# A nanobody against a nuclear transport factor 2 family protein

Our target was a nuclear transport factor 2 family protein from Chitinophagaceae, possibly a single domain of it. Its site combined hydrophobic helical surfaces with neighboring loops and an arginine on a strand.

The target sequence: MMNIETASAFVGQRIDAFNAHNLEQILDHYADDIEFYSPFIPLLKFNEEGVIRGKPGLRAYFEAGLAAYPELRFTLQQYYTGINTVVISYTSVNGRSAAETFQLNGQGKAVRVYCNYFPAIPVT

The starting nanobody: QVQLQESGGGLVQAGGSLRLSCAASGSLSGINTRGWYRQAPGKQRELVAAISSDGDTYYANSVKGRFTISRDNAANTVYLQMNSLKPEDTAVYYCNVFKRDSSGDTLPYWGQGTQVTVSS

Here is the predicted structure of the unmutated complex.
């Protein structure tokens, strides 16, 4: 179940948490059983599959990202709502546009996330 | 291309200390952030410590107070002083840098790793 107020709060609070570089506030947006997909995962050598499962792994991944990009600041472009989903389009690191799809549970926490970028993240 | 060479790993008893070094060579322009990661068998790689070009440092909670990252910019070398070592610190330790390439991307580059084994 998702409404406009829940989506708007999720979007704004998540952007603000990242821009504050506040790991605990960032992680509060995710469920314990999160599955997080990103091309940055293999780029940072976390695994080849490109998915982090569970909050302990996600904490480690976000710690690395924040340390790697100390100038990180996201600028919201637009968001889109669907059936228990939200897509957030924003300006990410390196000037890339990001589109992240979030599937939310009944408590408004992300249980599955797919991160997409333009330009594409280089594969090494 | 940037090349990274780790050294200083080895076997040490619990409570002991080790100092890891990471020398960078080759194309050194555009290095922004430098750090140490570790990976134990069967576990996900994790950040241990990082230092930015401004000298700001970051430590994983599991090592805070025991490990210290430092750098020698003239030698293009980063160090990780590891004190009060525990068996759970056993891992391959990887040096990395985030370096801006010609396209303007800031991307990670990795060393080959050095083994640290802490016996109980």
């Amino acid at each position: 179940m998702m409404n406009i107020e829940t989506a708007s709060a999720f979007v704004g609070q998540r952007i603000d948490a990242f821009n504050a570089h506040n790991l605990e506030q960032i992680l509060d947006h995710y469920a314990d059983d999160i599955e997080f997909y990103s091309p940055f995962i293999p780029l940072l050598k976390f695994n080849e599959e490109g998915v982090i499962r569970g909050k302990p792994g996600l904490r480690a991944y976000f710690e690395a990202g924040l340390a790697a990009y100390p100038e990180l600041r996201f600028t919201l472009q637009q968001y889109y709502t669907g059936i228990n989903t939200v897509v957030i389009s924003y300006t990410s690191v390196n000037g890339r546009s990001a589109a992240e799809t979030f599937q939310l549970n009944g408590q408004g926490k992300a249980v599955r996330v797919y991160c997409n970028y333009f330009p594409a993240i280089p594969v090494t | 291309q940037v090349q990274l060479q780790e050294s200083g790993g080895g076997l040490v008893q619990a409570g002991g200390s080790l100092r890891l070094s990471c020398a960078a060579s080759g194309s050194l322009s555009g290095i922004n952030t430098r750090g140490w990661y570790r990976q134990a068998p069967g576990k996900q790689r994790e950040l241990v410590a990082a230092i930015s070009s401004d000298g700001d440092t970051y430590y994983a909670n599991s090592v805070k107070g025991r490990f210290t990252i430092s750098r020698d910019n003239a030698a293009n070398t980063v160090y990780l002083q590891m004190n009060s070592l525990k068996p759970e610190d056993t891992a391959v330790y990887y040096c990395n840098v985030f370096k801006r390439d010609s396209s303007g991307d800031t991307l990670p580059y990795w060393g080959q790793g050095t083994q640290v084994t802490v016996s109980s």

Every structure and binding outcome here came from prediction, and none was measured. Numbering runs sequentially along each chain, without an antibody scheme.

At the start, the nanobody's CDR1 and CDR2 loops met the target's helix from Glu63 to Ala68, while CDR3 reached the target's Leu43, Leu44, Tyr69, Asn94 and Arg96. Each design made swaps in the nanobody's best sequence so far, the parent sequence.

## The three loops and the target helix

We began with threonine 33 to asparagine, serine 52 to aspartate and aspartate 105 to leucine. Next to the parent sequence, this design was predicted to bind far worse, and no reliable pose emerged. Thr33 had hydrogen-bonded to the backbone of target Ala68, and Ser52 had grazed target Pro70. Asp105 had formed a salt bridge with target Arg96, which leucine cannot do.

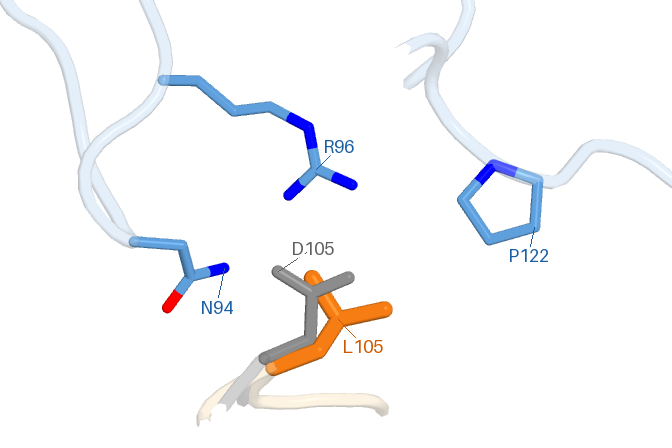
Aspartate 105 to leucine, with the old side chain gray, the new one orange, and target Asn94, Arg96 and Pro122 blue. These views use one predicted model apiece and draw its polar contacts as dashes; the text follows the consensus of the predictions, so the two can differ.

For threonine 33 to serine with tyrosine 58 to arginine, the computed outcome was positive for binding, and this became the parent sequence. The pose shifted. Ser33 bonded to the backbone of target Ala67, while the nanobody's Asn32 took over the bond to Ala68. Tyr58 had engaged target Glu63 and Ala67, whereas Arg58 lay against Leu66. The smaller serine may have let CDR1 settle differently, though neither swap was tested alone.

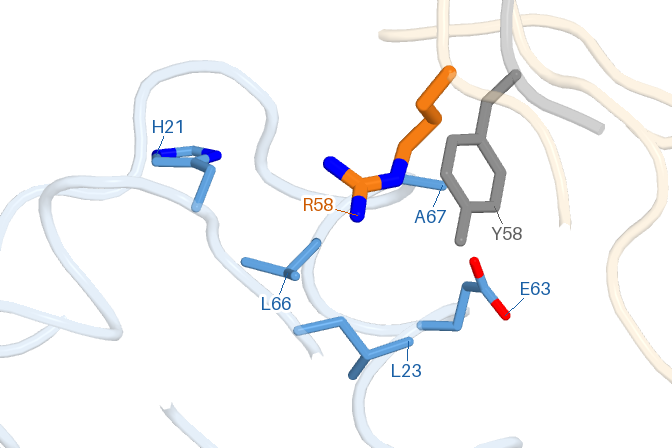
Tyrosine 58 to arginine, with target His21, Leu23, Glu63, Leu66 and Ala67.

## CDR3 and its neighbors

Our calculations indicated that arginine 100 to glycine with serine 103 to tyrosine strongly disfavored complex formation. Arg100 had only brushed target Glu71, but Ser103 had made a backbone bond to target Asn94. Neither replacement kept a steady contact. The nanobody's Gly104 picked up a bond to Asn94 while Asp105 lost its own, suggesting a rearranged loop.

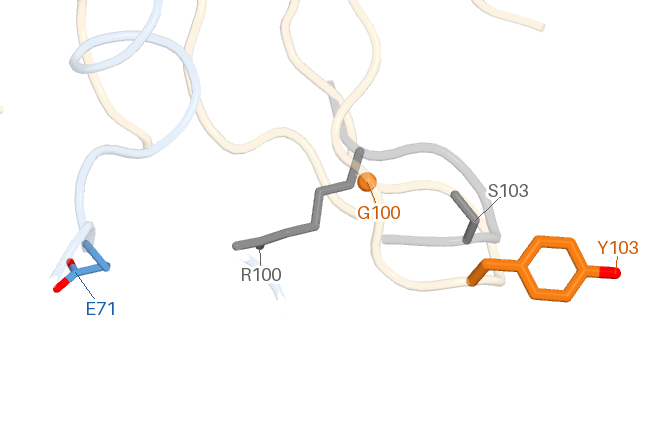
Serine 103 to tyrosine and arginine 100 to glycine, with target Glu71.

With threonine 106 to isoleucine and proline 108 to alanine, predicted binding went down sharply. Ile106 still touched target Tyr69, but lost threonine's backbone bond to it and the contact with Ala68. Ala108 kept target Leu44 and let go of Lys45. Removing proline's rigid ring may also have loosened CDR3.

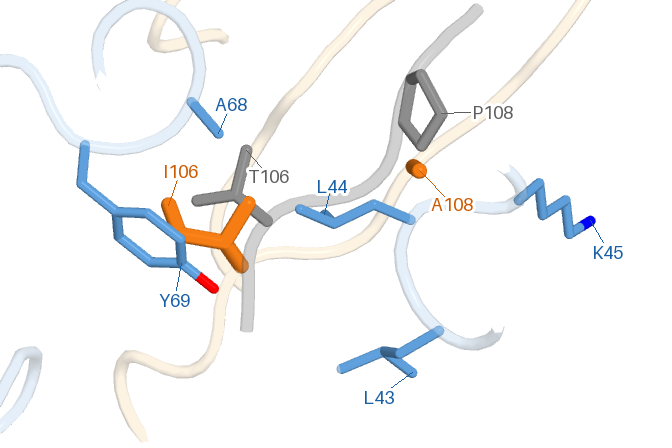
Threonine 106 to isoleucine and proline 108 to alanine, with target Leu43, Leu44, Lys45, Ala68 and Tyr69.

Next to the parent sequence, serine 33 to tyrosine with aspartate 105 to tyrosine was expected to bind far worse. The complex could not be modelled dependably. A large ring replaced the serine beside the backbone of target Ala67, and another removed the charge paired with target Arg96. Either could have been responsible.

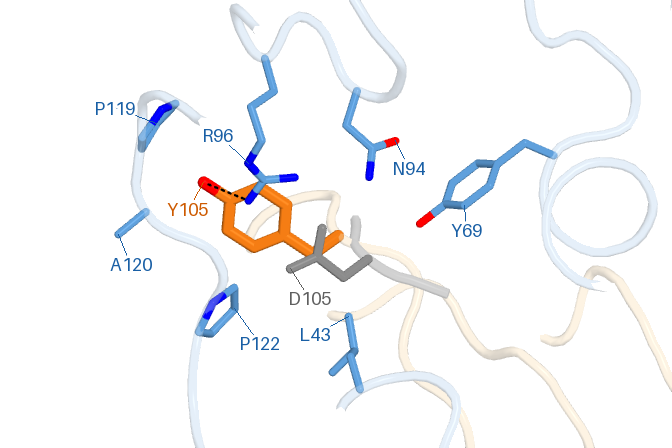
Aspartate 105 to tyrosine, with nearby target residues including Leu43, Asn94 and Arg96.

Then came serine 33 to threonine, arginine 58 to tyrosine and leucine 107 to tyrosine, with a computed outcome strongly negative for binding. Thr33 kept the bond to target Ala67, Tyr58 traded target Leu66 for a bond to Glu63, and Tyr107 still rested on target Leu43. The nanobody's Asn32 lost target Pro70. These modest changes did little to explain so large a drop.

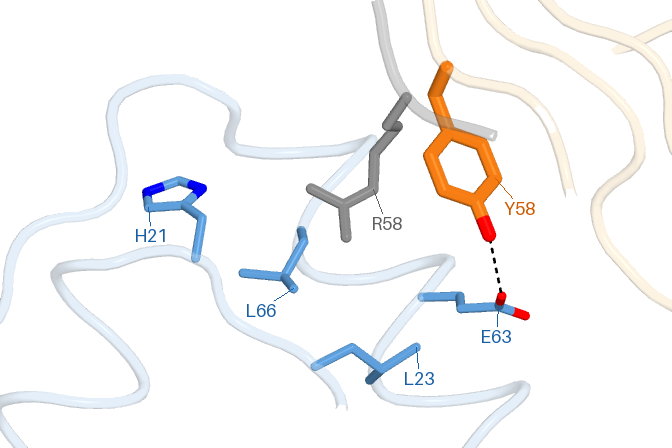
Arginine 58 to tyrosine, with target His21, Leu23, Glu63 and Leu66.

Our calculations indicated that serine 52 to methionine with threonine 106 to valine favored complex formation, so both were carried forward. Ser52 had touched target Pro70, and Met52 lay against Ala67. Valine, nearly threonine's shape without the hydroxyl, preserved the packing against target Ala68 and Tyr69 and the backbone bond to Tyr69. Both swaps plausibly suited this nonpolar surface.

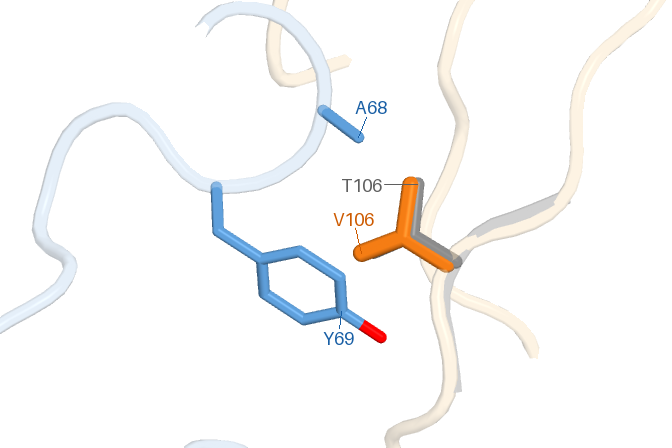
Threonine 106 to valine, with target Ala68 and Tyr69.

With arginine 58 to tyrosine, aspartate 105 to phenylalanine and leucine 107 to tyrosine, predicted binding fell steeply. Tyr58 lost arginine's bond to the backbone of target Leu66, while Tyr107 stayed on target Leu43. Phe105 spread across a broad patch including target Phe40, Ile121 and Pro122, but gave up the polar links to Asn94 and Arg96. The extra packing apparently did not repay the combined losses.

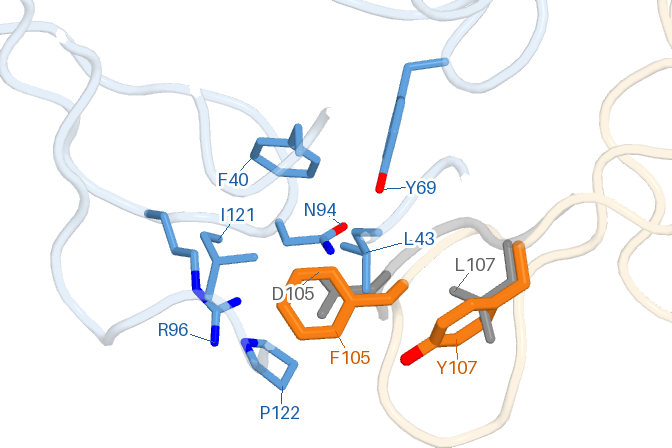
Aspartate 105 to phenylalanine and leucine 107 to tyrosine, with target Phe40, Leu43, Asn94, Arg96, Ile121 and Pro122.

The design carrying serine 103 to leucine and valine 106 to phenylalanine was predicted to bind far worse than the parent sequence. Both positions kept their contacts, with target Asn94 and with Ala68 and Tyr69 respectively, and Leu103 added target Pro122. The contacts therefore left the result unexplained, although the added bulk may have strained the loop.

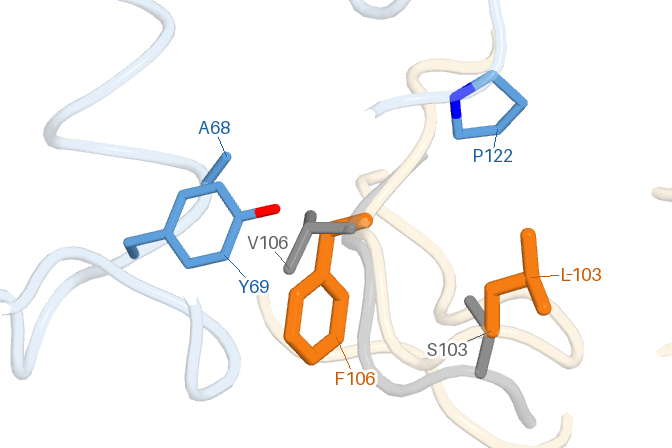
Valine 106 to phenylalanine and serine 103 to leucine, with target Ala68, Tyr69 and Pro122.

For aspartate 56 to serine, arginine 100 to lysine and serine 103 to threonine, the computed outcome was positive for binding, giving a new parent sequence. Neither Ser56 nor Lys100 held the target steadily, and Thr103 kept the backbone bond to target Asn94. Elsewhere, Arg58 moved its hydrogen bond to the backbone of target His21, and Met52 left target Ala67. Any benefit was probably indirect, and no single swap could be credited.

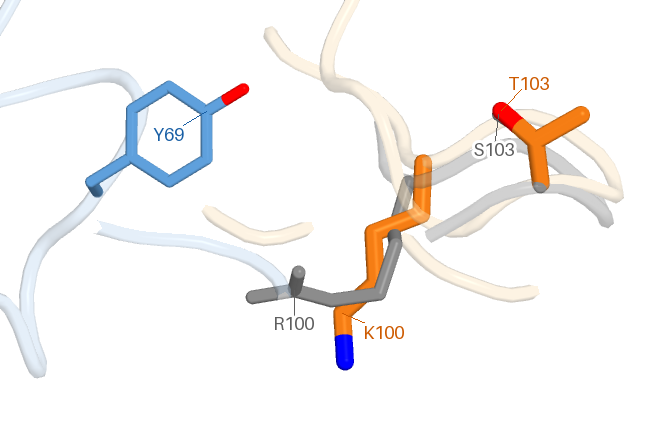
Serine 103 to threonine and arginine 100 to lysine, with target Tyr69.

## The hydrophobic center and its rim

Our calculations indicated that phenylalanine 98 to isoleucine with valine 106 to leucine strongly disfavored complex formation. Phe98 had spanned target Leu44, Ala64, Ala67 and Ala68, whereas Ile98 reached only Ala68 and Tyr69. The pose shifted, and Leu106 exchanged target Ala68 for Asn94. The broad aromatic ring may have been needed to bridge the two helical surfaces.

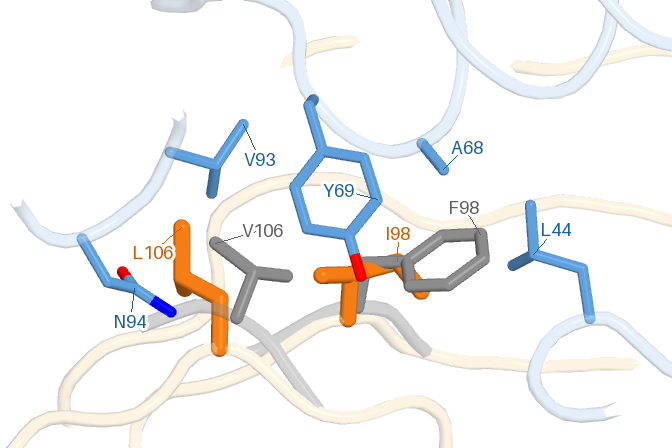
Valine 106 to leucine and phenylalanine 98 to isoleucine, with the old binder laid onto the new pose beside target Leu44, Ala68, Tyr69 and Asn94.

With asparagine 32 to arginine, phenylalanine 98 to isoleucine and leucine 107 to isoleucine, predicted binding dropped heavily, leaving no trustworthy pose. Asn32 had bonded to the backbone of target Ala68 and touched Pro70, where a long arginine might fit poorly. The central ring was again missing, and the side chain on target Leu43 had changed shape.

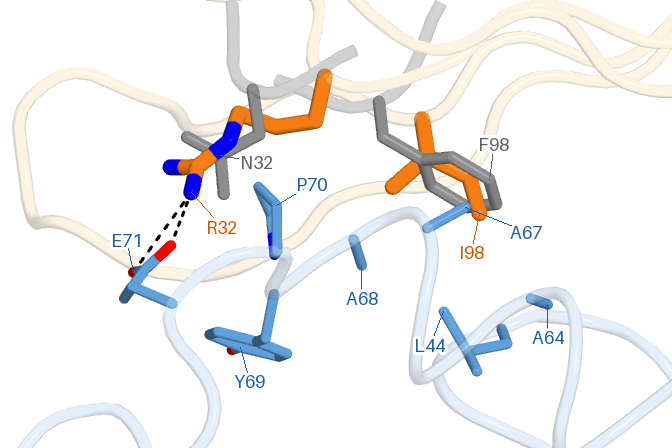
Asparagine 32 to arginine and phenylalanine 98 to isoleucine, with target Leu44, Ala64, Ala67, Ala68 and Pro70.

Next to the parent sequence, serine 33 to threonine, threonine 103 to serine and leucine 107 to glycine gave far weaker predicted binding. The pose was uncertain. Thr33 and Ser103 had each appeared in earlier docked designs, which pointed tentatively to Gly107, with no side chain left to cover target Leu43.

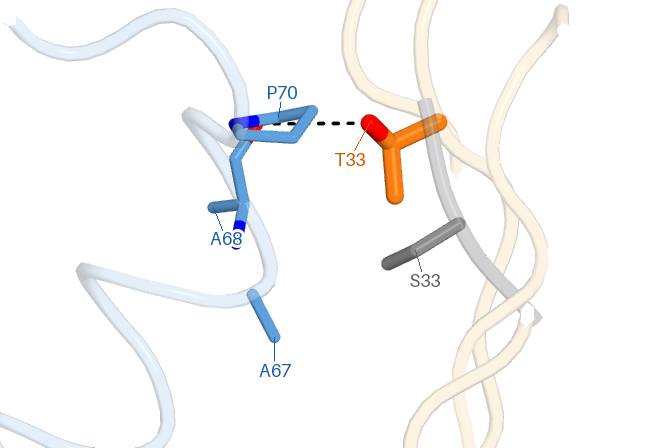
Serine 33 to threonine, with target Ala67, Ala68 and Pro70.

For serine 33 to methionine, glycine 104 to tyrosine and leucine 107 to phenylalanine, the computed outcome was strongly negative for binding, without a credible pose. Methionine lacked serine's hydroxyl for bonding to target Ala67. Rings replaced both the glycine whose backbone met target Asn94 and the leucine on target Leu43, possibly crowding the interface.

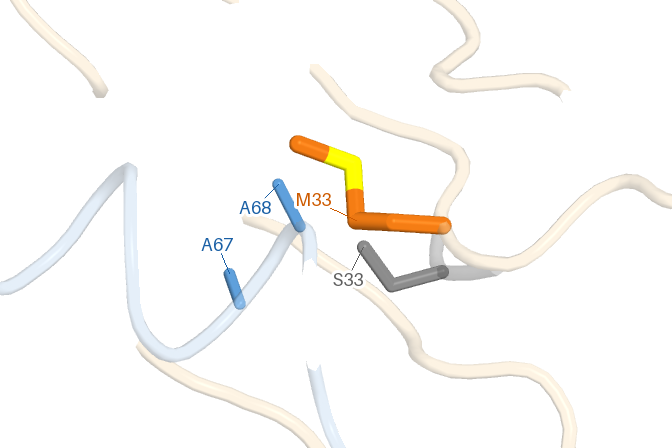
Serine 33 to methionine, with target Ala67 and Ala68.

## CDR3 from the strand to the leucine patch

Our calculations indicated that glycine 104 to tyrosine with proline 108 to histidine strongly disfavored complex formation. No dependable arrangement was found. Gly104 had bonded to target Asn94, and Pro108 had rested on target Leu44 and Lys45. Glycine permits unusual backbone angles and proline restricts them, so either swap could have reshaped the loop.

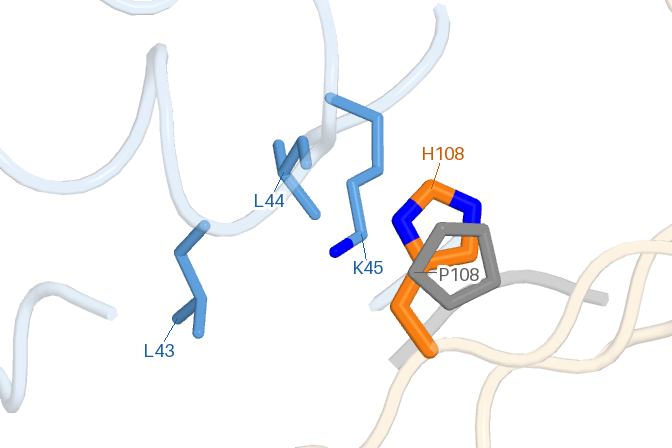
Proline 108 to histidine, with target Leu43, Leu44 and Lys45.

With methionine 52 to tyrosine, aspartate 105 to methionine and valine 106 to tryptophan, predicted binding went far down. Tyr52 kept target Pro70 and gained a bond to the backbone of Ala67, while the nanobody's Ser33 lost its own. Met105 touched target Arg96 but could not pair with its charge. Trp106 lost target Ala68 and the backbone bond to Tyr69, perhaps through sheer size.

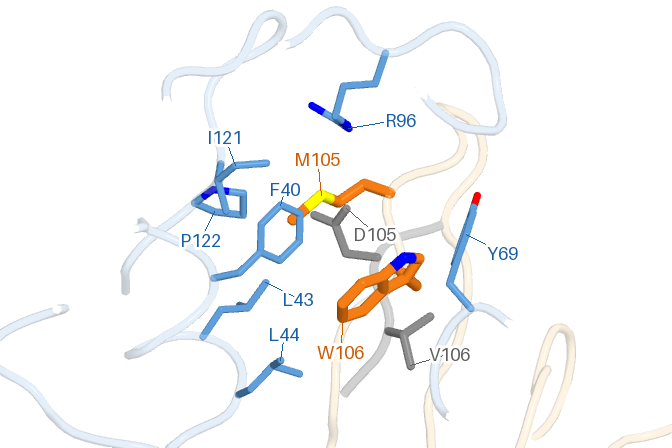
Aspartate 105 to methionine and valine 106 to tryptophan, with target residues including Leu43, Tyr69, Arg96, Ile121 and Pro122.

The design with glycine 104 to tyrosine and leucine 107 to asparagine was predicted to bind far worse than the parent sequence. Tyr104 moved its backbone bond from target Asn94 to Arg96 and leaned on Pro119. Polar Asn107 scarcely reached target Leu43. The nanobody's Asp105 and Val106 also lost their bonds to target Asn94 and Tyr69, suggesting that the loop had slipped.

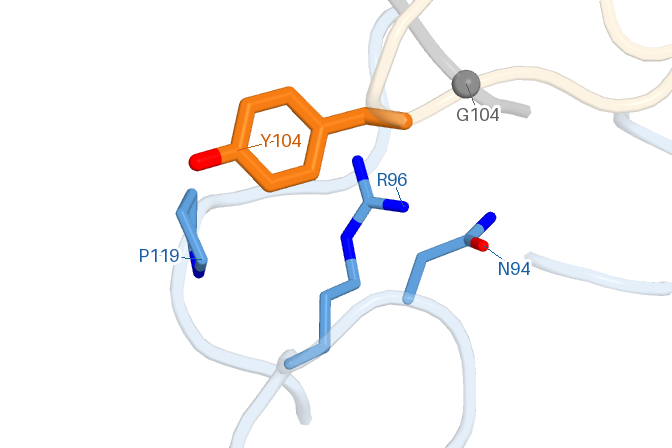
Glycine 104 to tyrosine, with target Asn94, Arg96 and Pro119.

## What this target wants

The best design overall carried Ser33, Met52, Ser56, Arg58, Lys100, Thr103 and Val106. It had a confidently modelled interface and was predicted to bind far better than the starting nanobody.

Its sequence: QVQLQESGGGLVQAGGSLRLSCAASGSLSGINSRGWYRQAPGKQRELVAAIMSDGSTRYANSVKGRFTISRDNAANTVYLQMNSLKPEDTAVYYCNVFKKDSTGDVLPYWGQGTQVTVSS

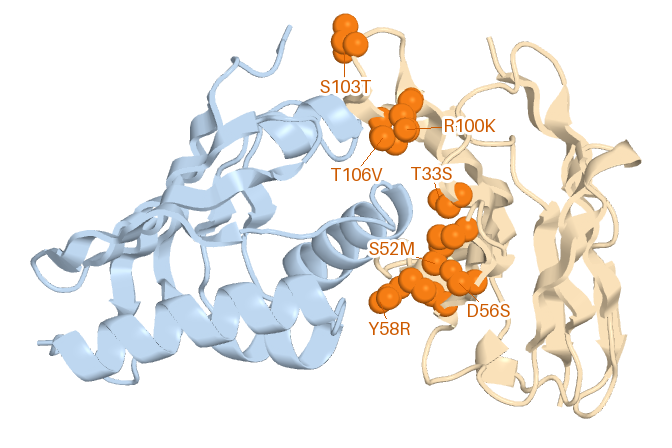
The whole final complex, with the target pale blue, the nanobody pale orange and the side chains that differ from the start as orange spheres.

Because swaps always came in groups, the preferences at each position remain inferences. Along the target helix, the predictions favored small polar side chains, the nanobody's Asn32 and Ser33, bonding to the backbone of target Ala68 and Ala67. They also favored Met52 against target Pro70, and a long, positive Arg58 that reached target His21 and Leu66 and formed a salt bridge with Glu63.

In CDR3, they favored aromatic Phe98 between target Leu44 and the helix alanines, compact Val106 against target Ala68 and Tyr69, and nonpolar Leu107 and Pro108 over target Leu43 and Leu44. At the rim, they favored a small residue at 103 and glycine at 104, both offering backbone to target Asn94, followed by a negative Asp105 facing target Arg96.

The predictions argued against removing that charge, replacing Phe98, Leu107 or Pro108, and adding bulk at 33, 103, 104 or 106. Extra hydrophobic contact was no guarantee of better predicted binding, and the favored designs kept CDR3 compact with its hydrogen bonds in place.